# Mutating an antibody Fv against a bacterial GIY-YIG domain-containing protein

The target, a bacterial GIY-YIG domain-containing protein: MVNDMAQEEIVTVIGSSGQKYEFAVFRWGQAFNPVGGVYLVLRKRIGIISTHDILYIGQTGDLSERFDDHHKQGCFDRNARTHIGVRVENLEAARLAIERDRLGNYKTACNF

The starting Fv, numbered sequentially along each chain: VH: EVQLVQSGAEVKKPGESLKISCKGSGYTFTNKYFHWVRQAPGQRLEWMGSIYTVDGKPAYNQKFKDRFVFSLDTSVSTAYLQISSLKAEDTAVYYCAREGKNYKLYWGQGTTVTVSS VL: DIQMTQSPSSVSASVGDRVTITCSASQGFDNLVNWYQQKPGKAPKLLIYHASNLASGVPSRFSGSGSGTDFTLTISSLQPEDFATYYCQYDYEEDQTFGGGTKLEIK

In silico complex, binder last:
Amino acid sequence: MVNDMAQEEIVTVIGSSGQKYEFAVFRWGQAFNPVGGVYLVLRKRIGIISTHDILYIGQTGDLSERFDDHHKQGCFDRNARTHIGVRVENLEAARLAIERDRLGNYKTACNF
Amino acid sequence: EVQLVQSGAEVKKPGESLKISCKGSGYTFTNKYFHWVRQAPGQRLEWMGSIYTVDGKPAYNQKFKDRFVFSLDTSVSTAYLQISSLKAEDTAVYYCAREGKNYKLYWGQGTTVTVSS
Amino acid sequence: DIQMTQSPSSVSASVGDRVTITCSASQGFDNLVNWYQQKPGKAPKLLIYHASNLASGVPSRFSGSGSGTDFTLTISSLQPEDFATYYCQYDYEEDQTFGGGTKLEIK
Repeated sequence: MVNDMAQEEIVTVIGSSGQKYEFAVFRWGQAFNPVGGVYLVLRKRIGIISTHDILYIGQTGDLSERFDDHHKQGCFDRNARTHIGVRVENLEAARLAIERDRLGNYKTACNF
Repeated sequence: EVQLVQSGAEVKKPGESLKISCKGSGYTFTNKYFHWVRQAPGQRLEWMGSIYTVDGKPAYNQKFKDRFVFSLDTSVSTAYLQISSLKAEDTAVYYCAREGKNYKLYWGQGTTVTVSS
Repeated sequence: DIQMTQSPSSVSASVGDRVTITCSASQGFDNLVNWYQQKPGKAPKLLIYHASNLASGVPSRFSGSGSGTDFTLTISSLQPEDFATYYCQYDYEEDQTFGGGTKLEIK
């Protein structure tokens, strides 16, 4: 993944199964190690109690390359993305299951 | 445990300046925005704006774009509110606030500012 | 520009009473409304965040509900320590606005 000093916070999402998933949150543009993971593209809305809009839910075998020229980059930009949430998972079957479970519970602007 | 300790009460005359400090301790990683909120005597709370500790970029409520400056000294975990050209209407209690982990909210104890001629 | 209209401005109640306080936003967005308790000379204390979530350490007699433009804080059985002023707050970036407050007094 990356150095913990670059991580700003943790965001928890809940899948349609009820399973909780924790994501380490970084500013957009963070460099990642070449490891597999599940991820969120986020817009942080600043308040005294801040919140995150989940713009996109995805997975990849290689976090280090996923965010260069992403096929949904135009959608992310139009929706004012600010951050990336990541959770390392190197087993492809597990990544796909987690992605499916999260998509079943969230309406995102950019997955559809 | 996060604690926010603000500088002491101030009594000022119109036209003077002041600088309020808000020092954090027990700091844990999470959301790193400091917020400034004021409350004039007998009035509602007013959000003044915020400053992001990572890049020092302030965001101001439009009402407070003039005469009010937020700043940071990250080496000592301290946020500052500077008010120039003080007016009687600036008489208020000024609070800093910071969101911590798990939606927990921390407030400073408040700094009472009295501006009178 | 969002305005928060809070009602009532004051309420007189007895220990054990159920108290309901409402807040109406001039425009309907998300559930980004928080509720605070404030006692004289003290900083506000967060009770409810994002319309319905109970803040850490807040007794379960406090609850929040609502969406769109209309939001409610309920105290199910009033305790002596609940006599205070209560504020709602729309909490969205630069459009942050507090309601006018509700003073809850002993009858």

All structures and binding effects here are evaluated in silico, with nothing measured.

## Light-chain Y92F/E93Y

Light-chain Tyr92 hydrogen-bonds to target Arg43, light-chain Glu93 forms a salt bridge with it, and both lie against target Arg45. Relative to the parent sequence, this pair is predicted to be detrimental to binding and is dropped.

The new rings still touch Arg45, but neither engages Arg43. Leaving that positive charge without its polar partners probably explains the loss.

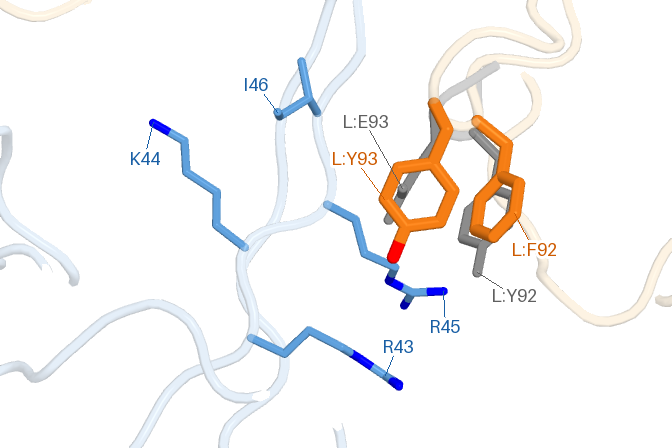
Light-chain Y92F/E93Y near target Arg43, Arg45 and Ile46, with old side chains gray, new ones orange and target residues blue. These views use one predicted model apiece and draw its polar contacts as dashes; some don't hold up in repeat predictions, and the text doesn't count them.

## Heavy-chain K101E with light-chain Q96S

Heavy-chain Lys101 has no lasting target contact, and light-chain Gln96 only grazes target Ile46, Gly47 and Ile48. Judged against the parent sequence, the mutations confer essentially no change in predicted binding, so the parent stays.

Neither replacement holds a contact, which suggests little is at stake in these swaps.

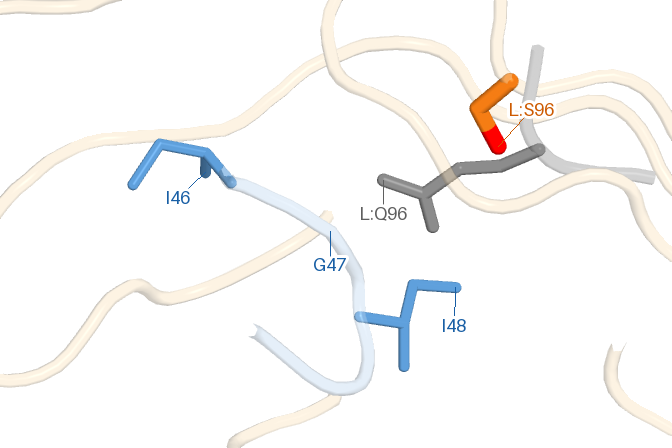
Light-chain Q96S beside target Ile46, Gly47 and Ile48.

## Heavy-chain Y52Q/E99Y

Heavy-chain Tyr52 hydrogen-bonds to target Glu8, while heavy-chain Glu99 rests on target Ile49 and bonds to the backbone of Ser50. Relative to the parent sequence, this variant weakens the modelled association and is set aside.

Gln52 bonds to target Glu8 and Arg27. Tyr99 stays on Ile49 but loses the Ser50 bond, which may outweigh the gain at Arg27.

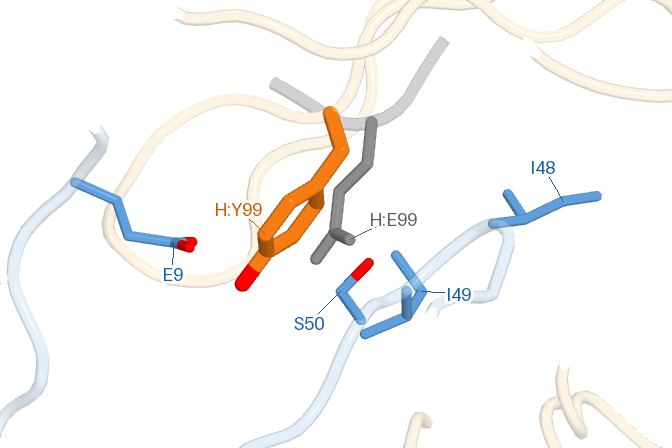
Heavy-chain E99Y with target Glu9, Ile48, Ile49 and Ser50.

## Heavy-chain N31D

Asn31, in CDR-H1, only brushes target Glu8, Glu9 and Lys44. N31D yields a predicted tighter binder, which becomes the parent sequence.

Asp31 forms a salt bridge with target Lys44 and also bonds to it through its own backbone. It hydrogen-bonds to target His83 and touches Arg27, while neighboring heavy-chain Lys32 gains a salt bridge with target Glu9. Asp is nearly the same shape as Asn, so the likely benefit is a negative charge facing the target's basic strand residues, despite the nearby Glu9.

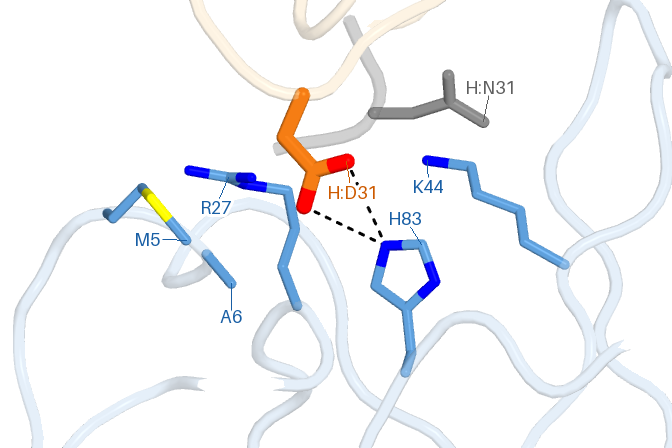
Heavy-chain N31D near target Arg27, Lys44 and His83, with the old binder overlaid on the new pose.

## Heavy-chain K32R/Y103K with light-chain E93D

Heavy-chain Lys32 touches target Glu8 and pairs with Glu9, heavy-chain Tyr103 sits against target Ile49, and light-chain Glu93 engages target Arg43, Arg45 and Ile46. The combination is predicted to be beneficial for binding relative to the parent sequence, and all three mutations carry forward.

Lys103, in CDR-H3, keeps the Ile49 contact and adds hydrogen bonds to the backbone and side chain of target Ser50. Lysine plausibly suits this spot because it offers a nonpolar stem and a polar tip. Arg32 pairs with Glu8, though it lies near the like-charged target Lys44, and Asp93 preserves the existing contacts. This variant cannot apportion the credit.

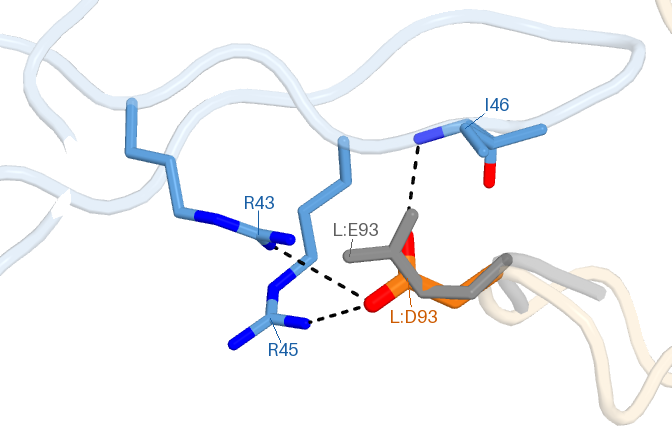
Light-chain E93D with target Arg43, Arg45 and Ile46.

## Heavy-chain F29Y/D31P/K103Y

In the heavy chain, Phe29 touches target Glu8, Asp31 holds target Lys44 and His83, and Lys103 spans target Ile49 and Ser50. Judged against the parent sequence, these mutations confer greatly diminished predicted binding and are discarded.

Tyr29 loses steady contact, Pro31 merely leans on Glu8, and Tyr103 keeps only Ile49. Proline has no charge to offer Lys44 and also constrains the backbone. Losing polar contacts in CDR-H1 and CDR-H3 together probably accounts for the large drop.

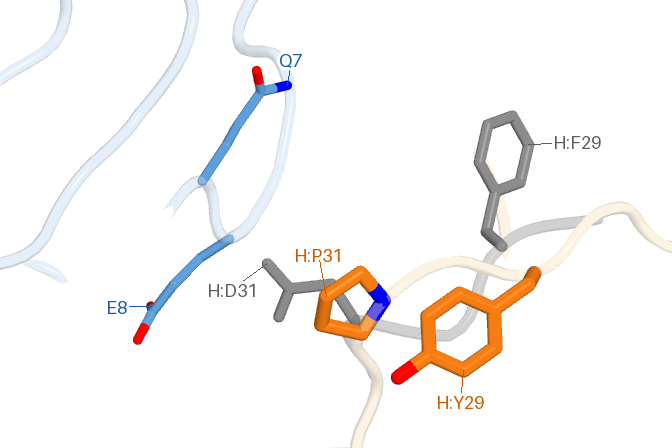
Heavy-chain F29Y/D31P near target Gln7 and Glu8, with the old binder overlaid on the new pose.

## Heavy-chain T30Y/Y33V with light-chain Y92Q

Heavy-chain Thr30 skims target Glu8, heavy-chain Tyr33 covers target Lys44 and Ile46, and light-chain Tyr92 lies along target Arg45. Relative to the parent sequence, the variant weakens the computed association and is not kept.

Tyr30 reaches target Met5 and bonds to Arg27. However, Val33 retains only Ile46, Gln92 makes just glancing contact, and heavy-chain Asp31 loses its hold on Lys44. The new contacts apparently cannot make up for removing two rings that flank the target loop.

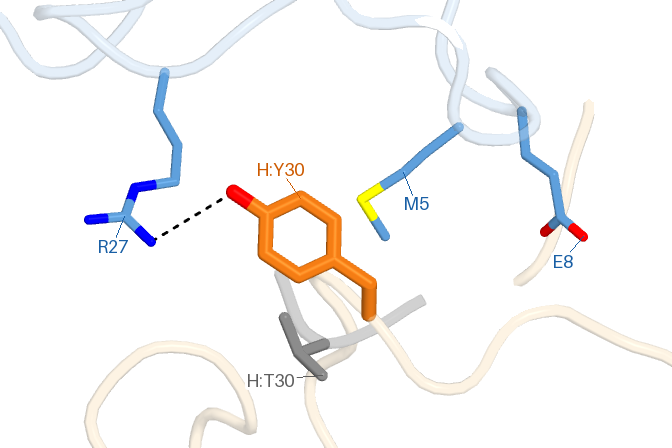
Heavy-chain T30Y with target Met5, Glu8 and Arg27.

## Heavy-chain T30V/Y33R/Y52R

Of these heavy-chain residues, Tyr33 has the firm contacts, with target Lys44 and Ile46. Thr30 grazes target Glu8, and Tyr52 grazes target Lys44 and His83. The mutations are predicted to yield a much looser binder, so the parent stands.

The variant cannot be placed reliably on the target, leaving no new contacts to interpret. Repulsion between the added arginines and Lys44 is one possibility.

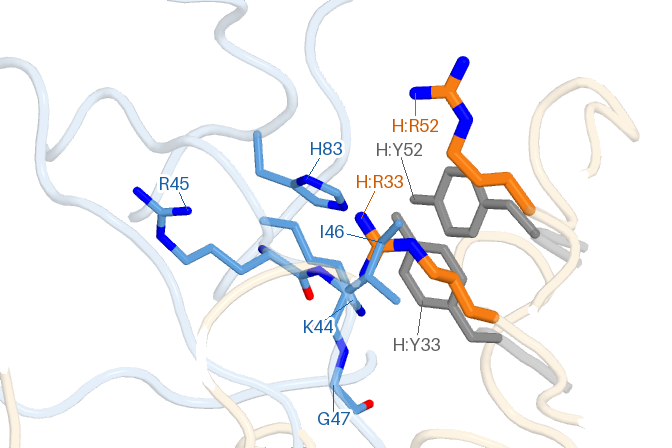
Heavy-chain Y33R/Y52R overlaid on the parent's pose, near target Lys44, Arg45, Ile46 and His83.

## Light-chain N34W/D91I/Q96V

Light-chain Asp91 sits against target Gly47 and Ile48 and hydrogen-bonds to the backbone of Ile48 and Ile49. Light-chain Asn34 and Gln96 lightly touch the same loop. Relative to the parent sequence, this set is expected to be strongly detrimental to binding and is rejected.

Again, no trustworthy complex emerges. An isoleucine side chain cannot accept hydrogen bonds, and tryptophan may crowd the loop, but neither explanation is tested separately.

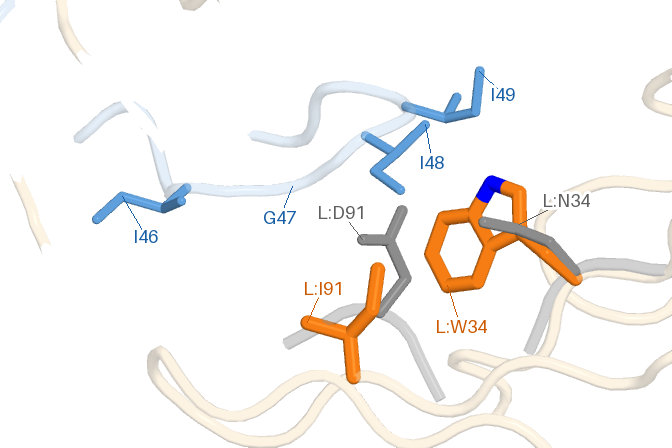
Light-chain N34W/D91I overlaid on the parent's pose, beside target Ile46 through Ile49.

## Heavy-chain K103L

Heavy-chain Lys103 lies against target Ile49 and hydrogen-bonds to Ser50. Judged against the parent sequence, K103L confers sharply diminished predicted binding, so lysine stays.

Leu103 scarcely reaches Ile49 and makes no bond to Ser50. The salt bridges from heavy-chain Asp31 and Arg32 also disappear. This single mutation suggests that hydrophobicity is not enough here, and that lysine's reach and charged tip help seat the wider interface.

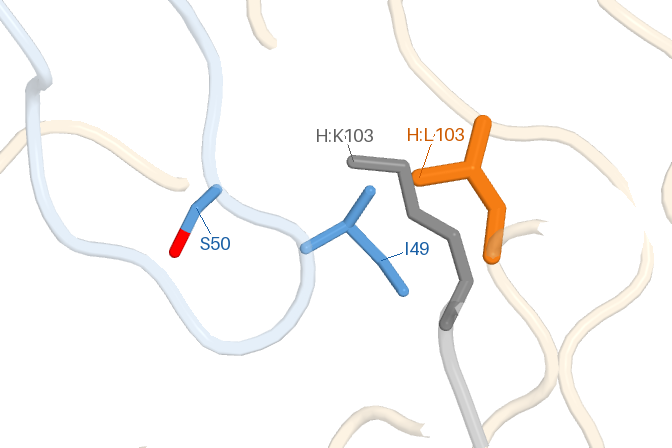
Heavy-chain K103L with target Ile49 and Ser50.

## Heavy-chain Y33F with light-chain D93E

Heavy-chain Tyr33 contacts target Lys44 and Ile46. Light-chain Asp93 pairs with target Arg43, touches Arg45 and bonds to the Ile46 backbone. Together the mutations yield a predicted tighter binder, the new parent sequence.

Phe33 extends its packing to Arg45, so the hydroxyl seems dispensable. The restored Glu93 keeps the backbone bonds, adds packing against Ile46 and shifts its salt bridge to Arg45. A closer fit around these target residues may explain the gain, though either mutation could be responsible.

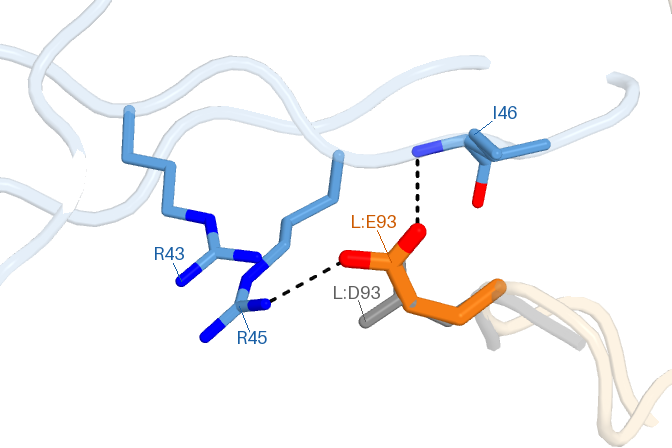
Light-chain D93E with target Arg43, Arg45 and Ile46.

## Heavy-chain N102R

Asn102, in CDR-H3, makes no persistent target contact. Relative to the parent sequence, N102R is predicted to be about neutral for binding and is not adopted.

Arg102 finds no partner either, which probably explains why a larger, charged residue is tolerated.

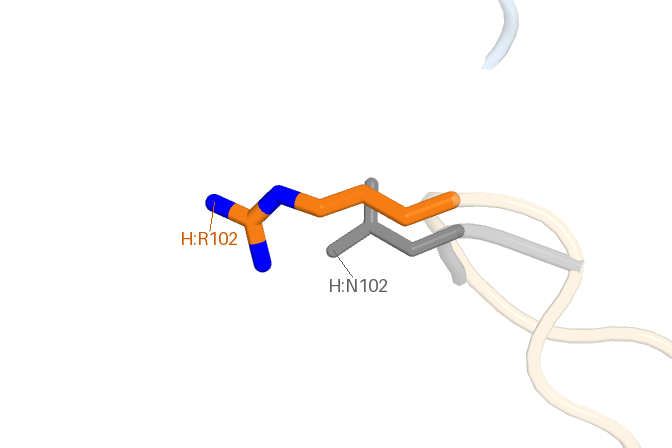
Heavy-chain N102R, with no target residue close enough to draw.

## Heavy-chain Y52D/K101Q/N102R

In the heavy chain, Tyr52 brushes target Lys44 and His83, Lys101 brushes target Gln7 and Glu8, and Asn102 is unengaged. Judged against the parent sequence, the mutations confer diminished modelled binding and are dropped.

Asp52 forms a salt bridge with target Arg27, Gln101 touches Gln7 and bonds to the Glu8 backbone, and Arg102 stays free. Meanwhile, heavy-chain Asp31 loses its salt bridge with Lys44, which may be worth more than the additions.

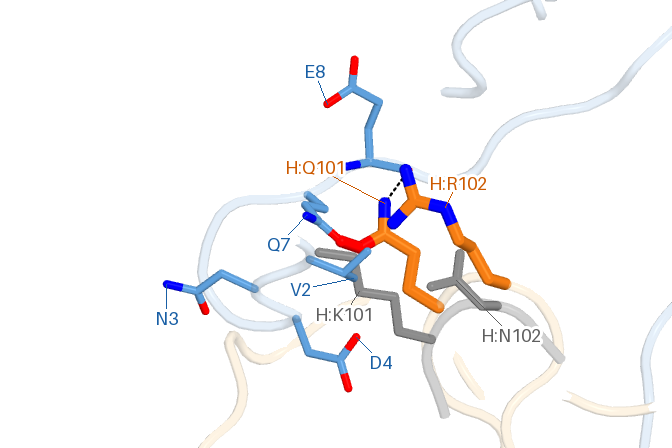
Heavy-chain K101Q/N102R near target Asp4, Gln7 and Glu8.

## Heavy-chain E99K/N102R with light-chain D30S

Heavy-chain Glu99 contacts target Ile49 and the Ser50 backbone, while heavy-chain Asn102 and light-chain Asp30 have no stable partners in this parent. The variant weakens the predicted association relative to the parent sequence, which is retained.

Lys99 keeps those contacts, bonds to the Ser50 side chain and pairs with target Glu9. The other replacements remain unengaged. Heavy-chain Lys103, however, loses its bond to the Ser50 backbone. The two lysines may interfere with each other, but the contacts do not clearly explain the loss.

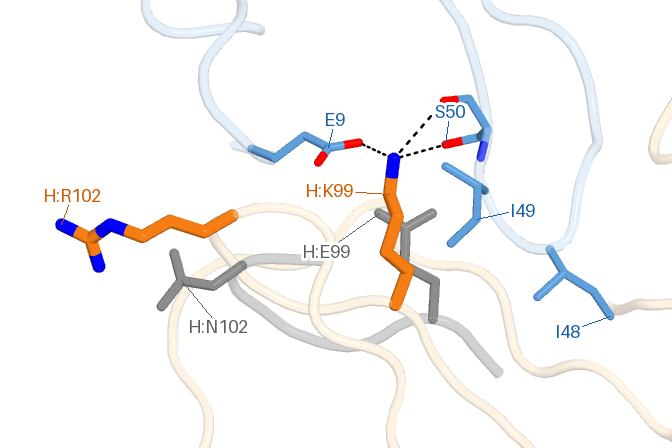
Heavy-chain E99K/N102R with target Glu9, Ile48, Ile49 and Ser50.

## Heavy-chain E99K/K101Q

Here the mutation of heavy-chain Glu99, which contacts target Ile49 and Ser50, accompanies one at heavy-chain Lys101, on the fringe of target Gln7 and Glu8. The pair yields a much looser binder in the prediction and is discarded.

Lys99 again pairs with target Glu9 but has no bond to Ser50, and Gln101 engages target Glu9 and Ile10. Heavy-chain Arg32 bonds to the target's N-terminal helix, while heavy-chain Asp31 loses its Lys44 salt bridge and His83 bond. The binder seems to trade its established anchors for less useful N-terminal contacts.

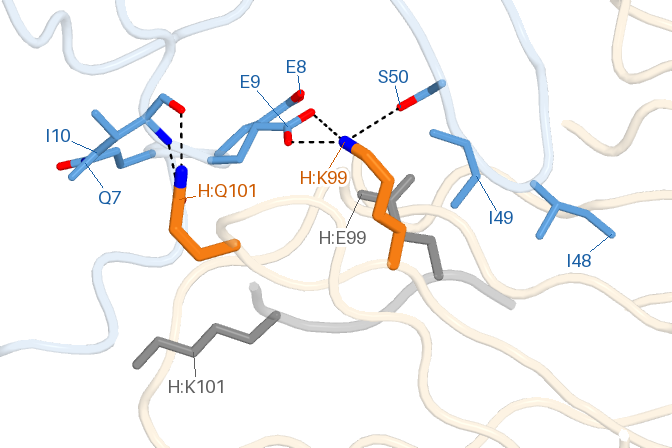
Heavy-chain E99K/K101Q with target Gln7 through Ile10 and Ile48 through Ser50.

## Heavy-chain Y52D/K104E

Heavy-chain Tyr52 makes only marginal contact with target Lys44 and His83, and heavy-chain Lys104 has no consistent partner. Relative to the parent sequence, these mutations are predicted to be strongly detrimental to binding and are not kept.

Asp52 again pairs with target Arg27, and Glu104 just grazes target Ile49. Heavy-chain Asp31 loses its salt bridge and backbone bond to Lys44. Both Y52D variants break that salt bridge, hinting that an acid here disturbs it, although Y52D is never tested alone.

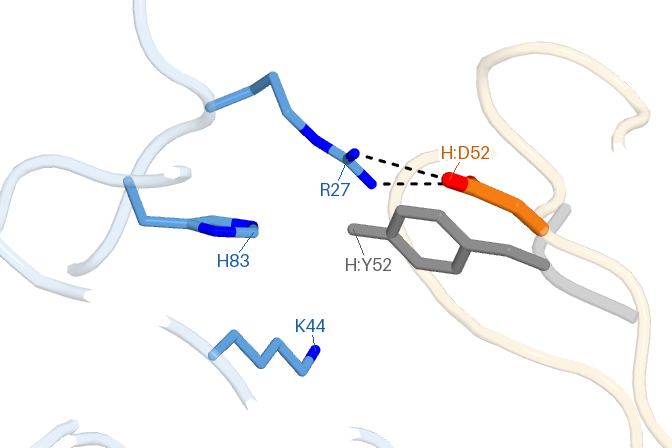
Heavy-chain Y52D with target Arg27, Lys44 and His83.

## The resulting Fv and what the target wants

The best design carries heavy-chain N31D/K32R/Y33F/Y103K with the original light chain, and is predicted to bind far better than the start.

Its sequence: VH: EVQLVQSGAEVKKPGESLKISCKGSGYTFTDRFFHWVRQAPGQRLEWMGSIYTVDGKPAYNQKFKDRFVFSLDTSVSTAYLQISSLKAEDTAVYYCAREGKNKKLYWGQGTTVTVSS VL: DIQMTQSPSSVSASVGDRVTITCSASQGFDNLVNWYQQKPGKAPKLLIYHASNLASGVPSRFSGSGSGTDFTLTISSLQPEDFATYYCQYDYEEDQTFGGGTKLEIK

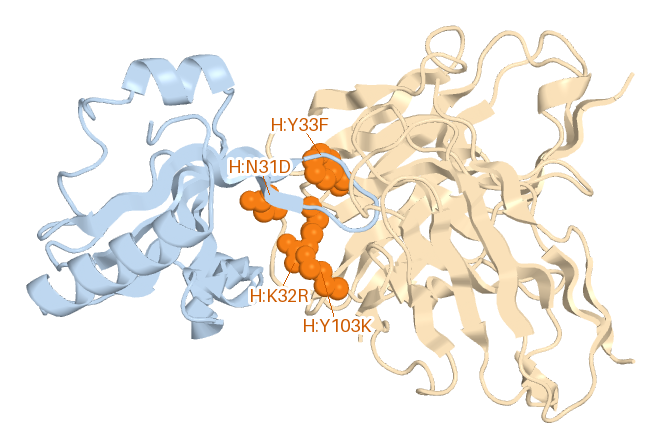
The final complex, with the target pale blue, the binder pale orange and side chains that differ from the start as orange spheres.

The predictions favor a binder that surrounds the target's Ile46 to Ser50 loop with nonpolar surface while hydrogen-bonding to its backbone. Heavy-chain Trp47 and Leu105 meet target Ile48, and light-chain Leu46 and Tyr49 meet target Ile49. Heavy-chain His35 and Glu99 and light-chain His50 and Asp91 supply backbone bonds. Of these residues, only Glu99 and Asp91 are mutated here, and never alone.

The clearest preferences, backed by single mutations, are heavy-chain Asp31 facing target Lys44 and His83, and heavy-chain Lys103 reaching across target Ile49 to Ser50. Combined mutations also point to an aromatic ring at heavy-chain 33, and to tyrosine at light-chain 92 and an acid at light-chain 93 beside target Arg43 and Arg45.

The predictions disfavor the variants that replace heavy-chain Tyr52 or Glu99, put arginines at heavy-chain 33 and 52, or make light-chain Asp91 and its neighbors hydrophobic. Above all, they argue against gaining contacts with target Arg27 or the N-terminal helix at the expense of Lys44 and Ser50.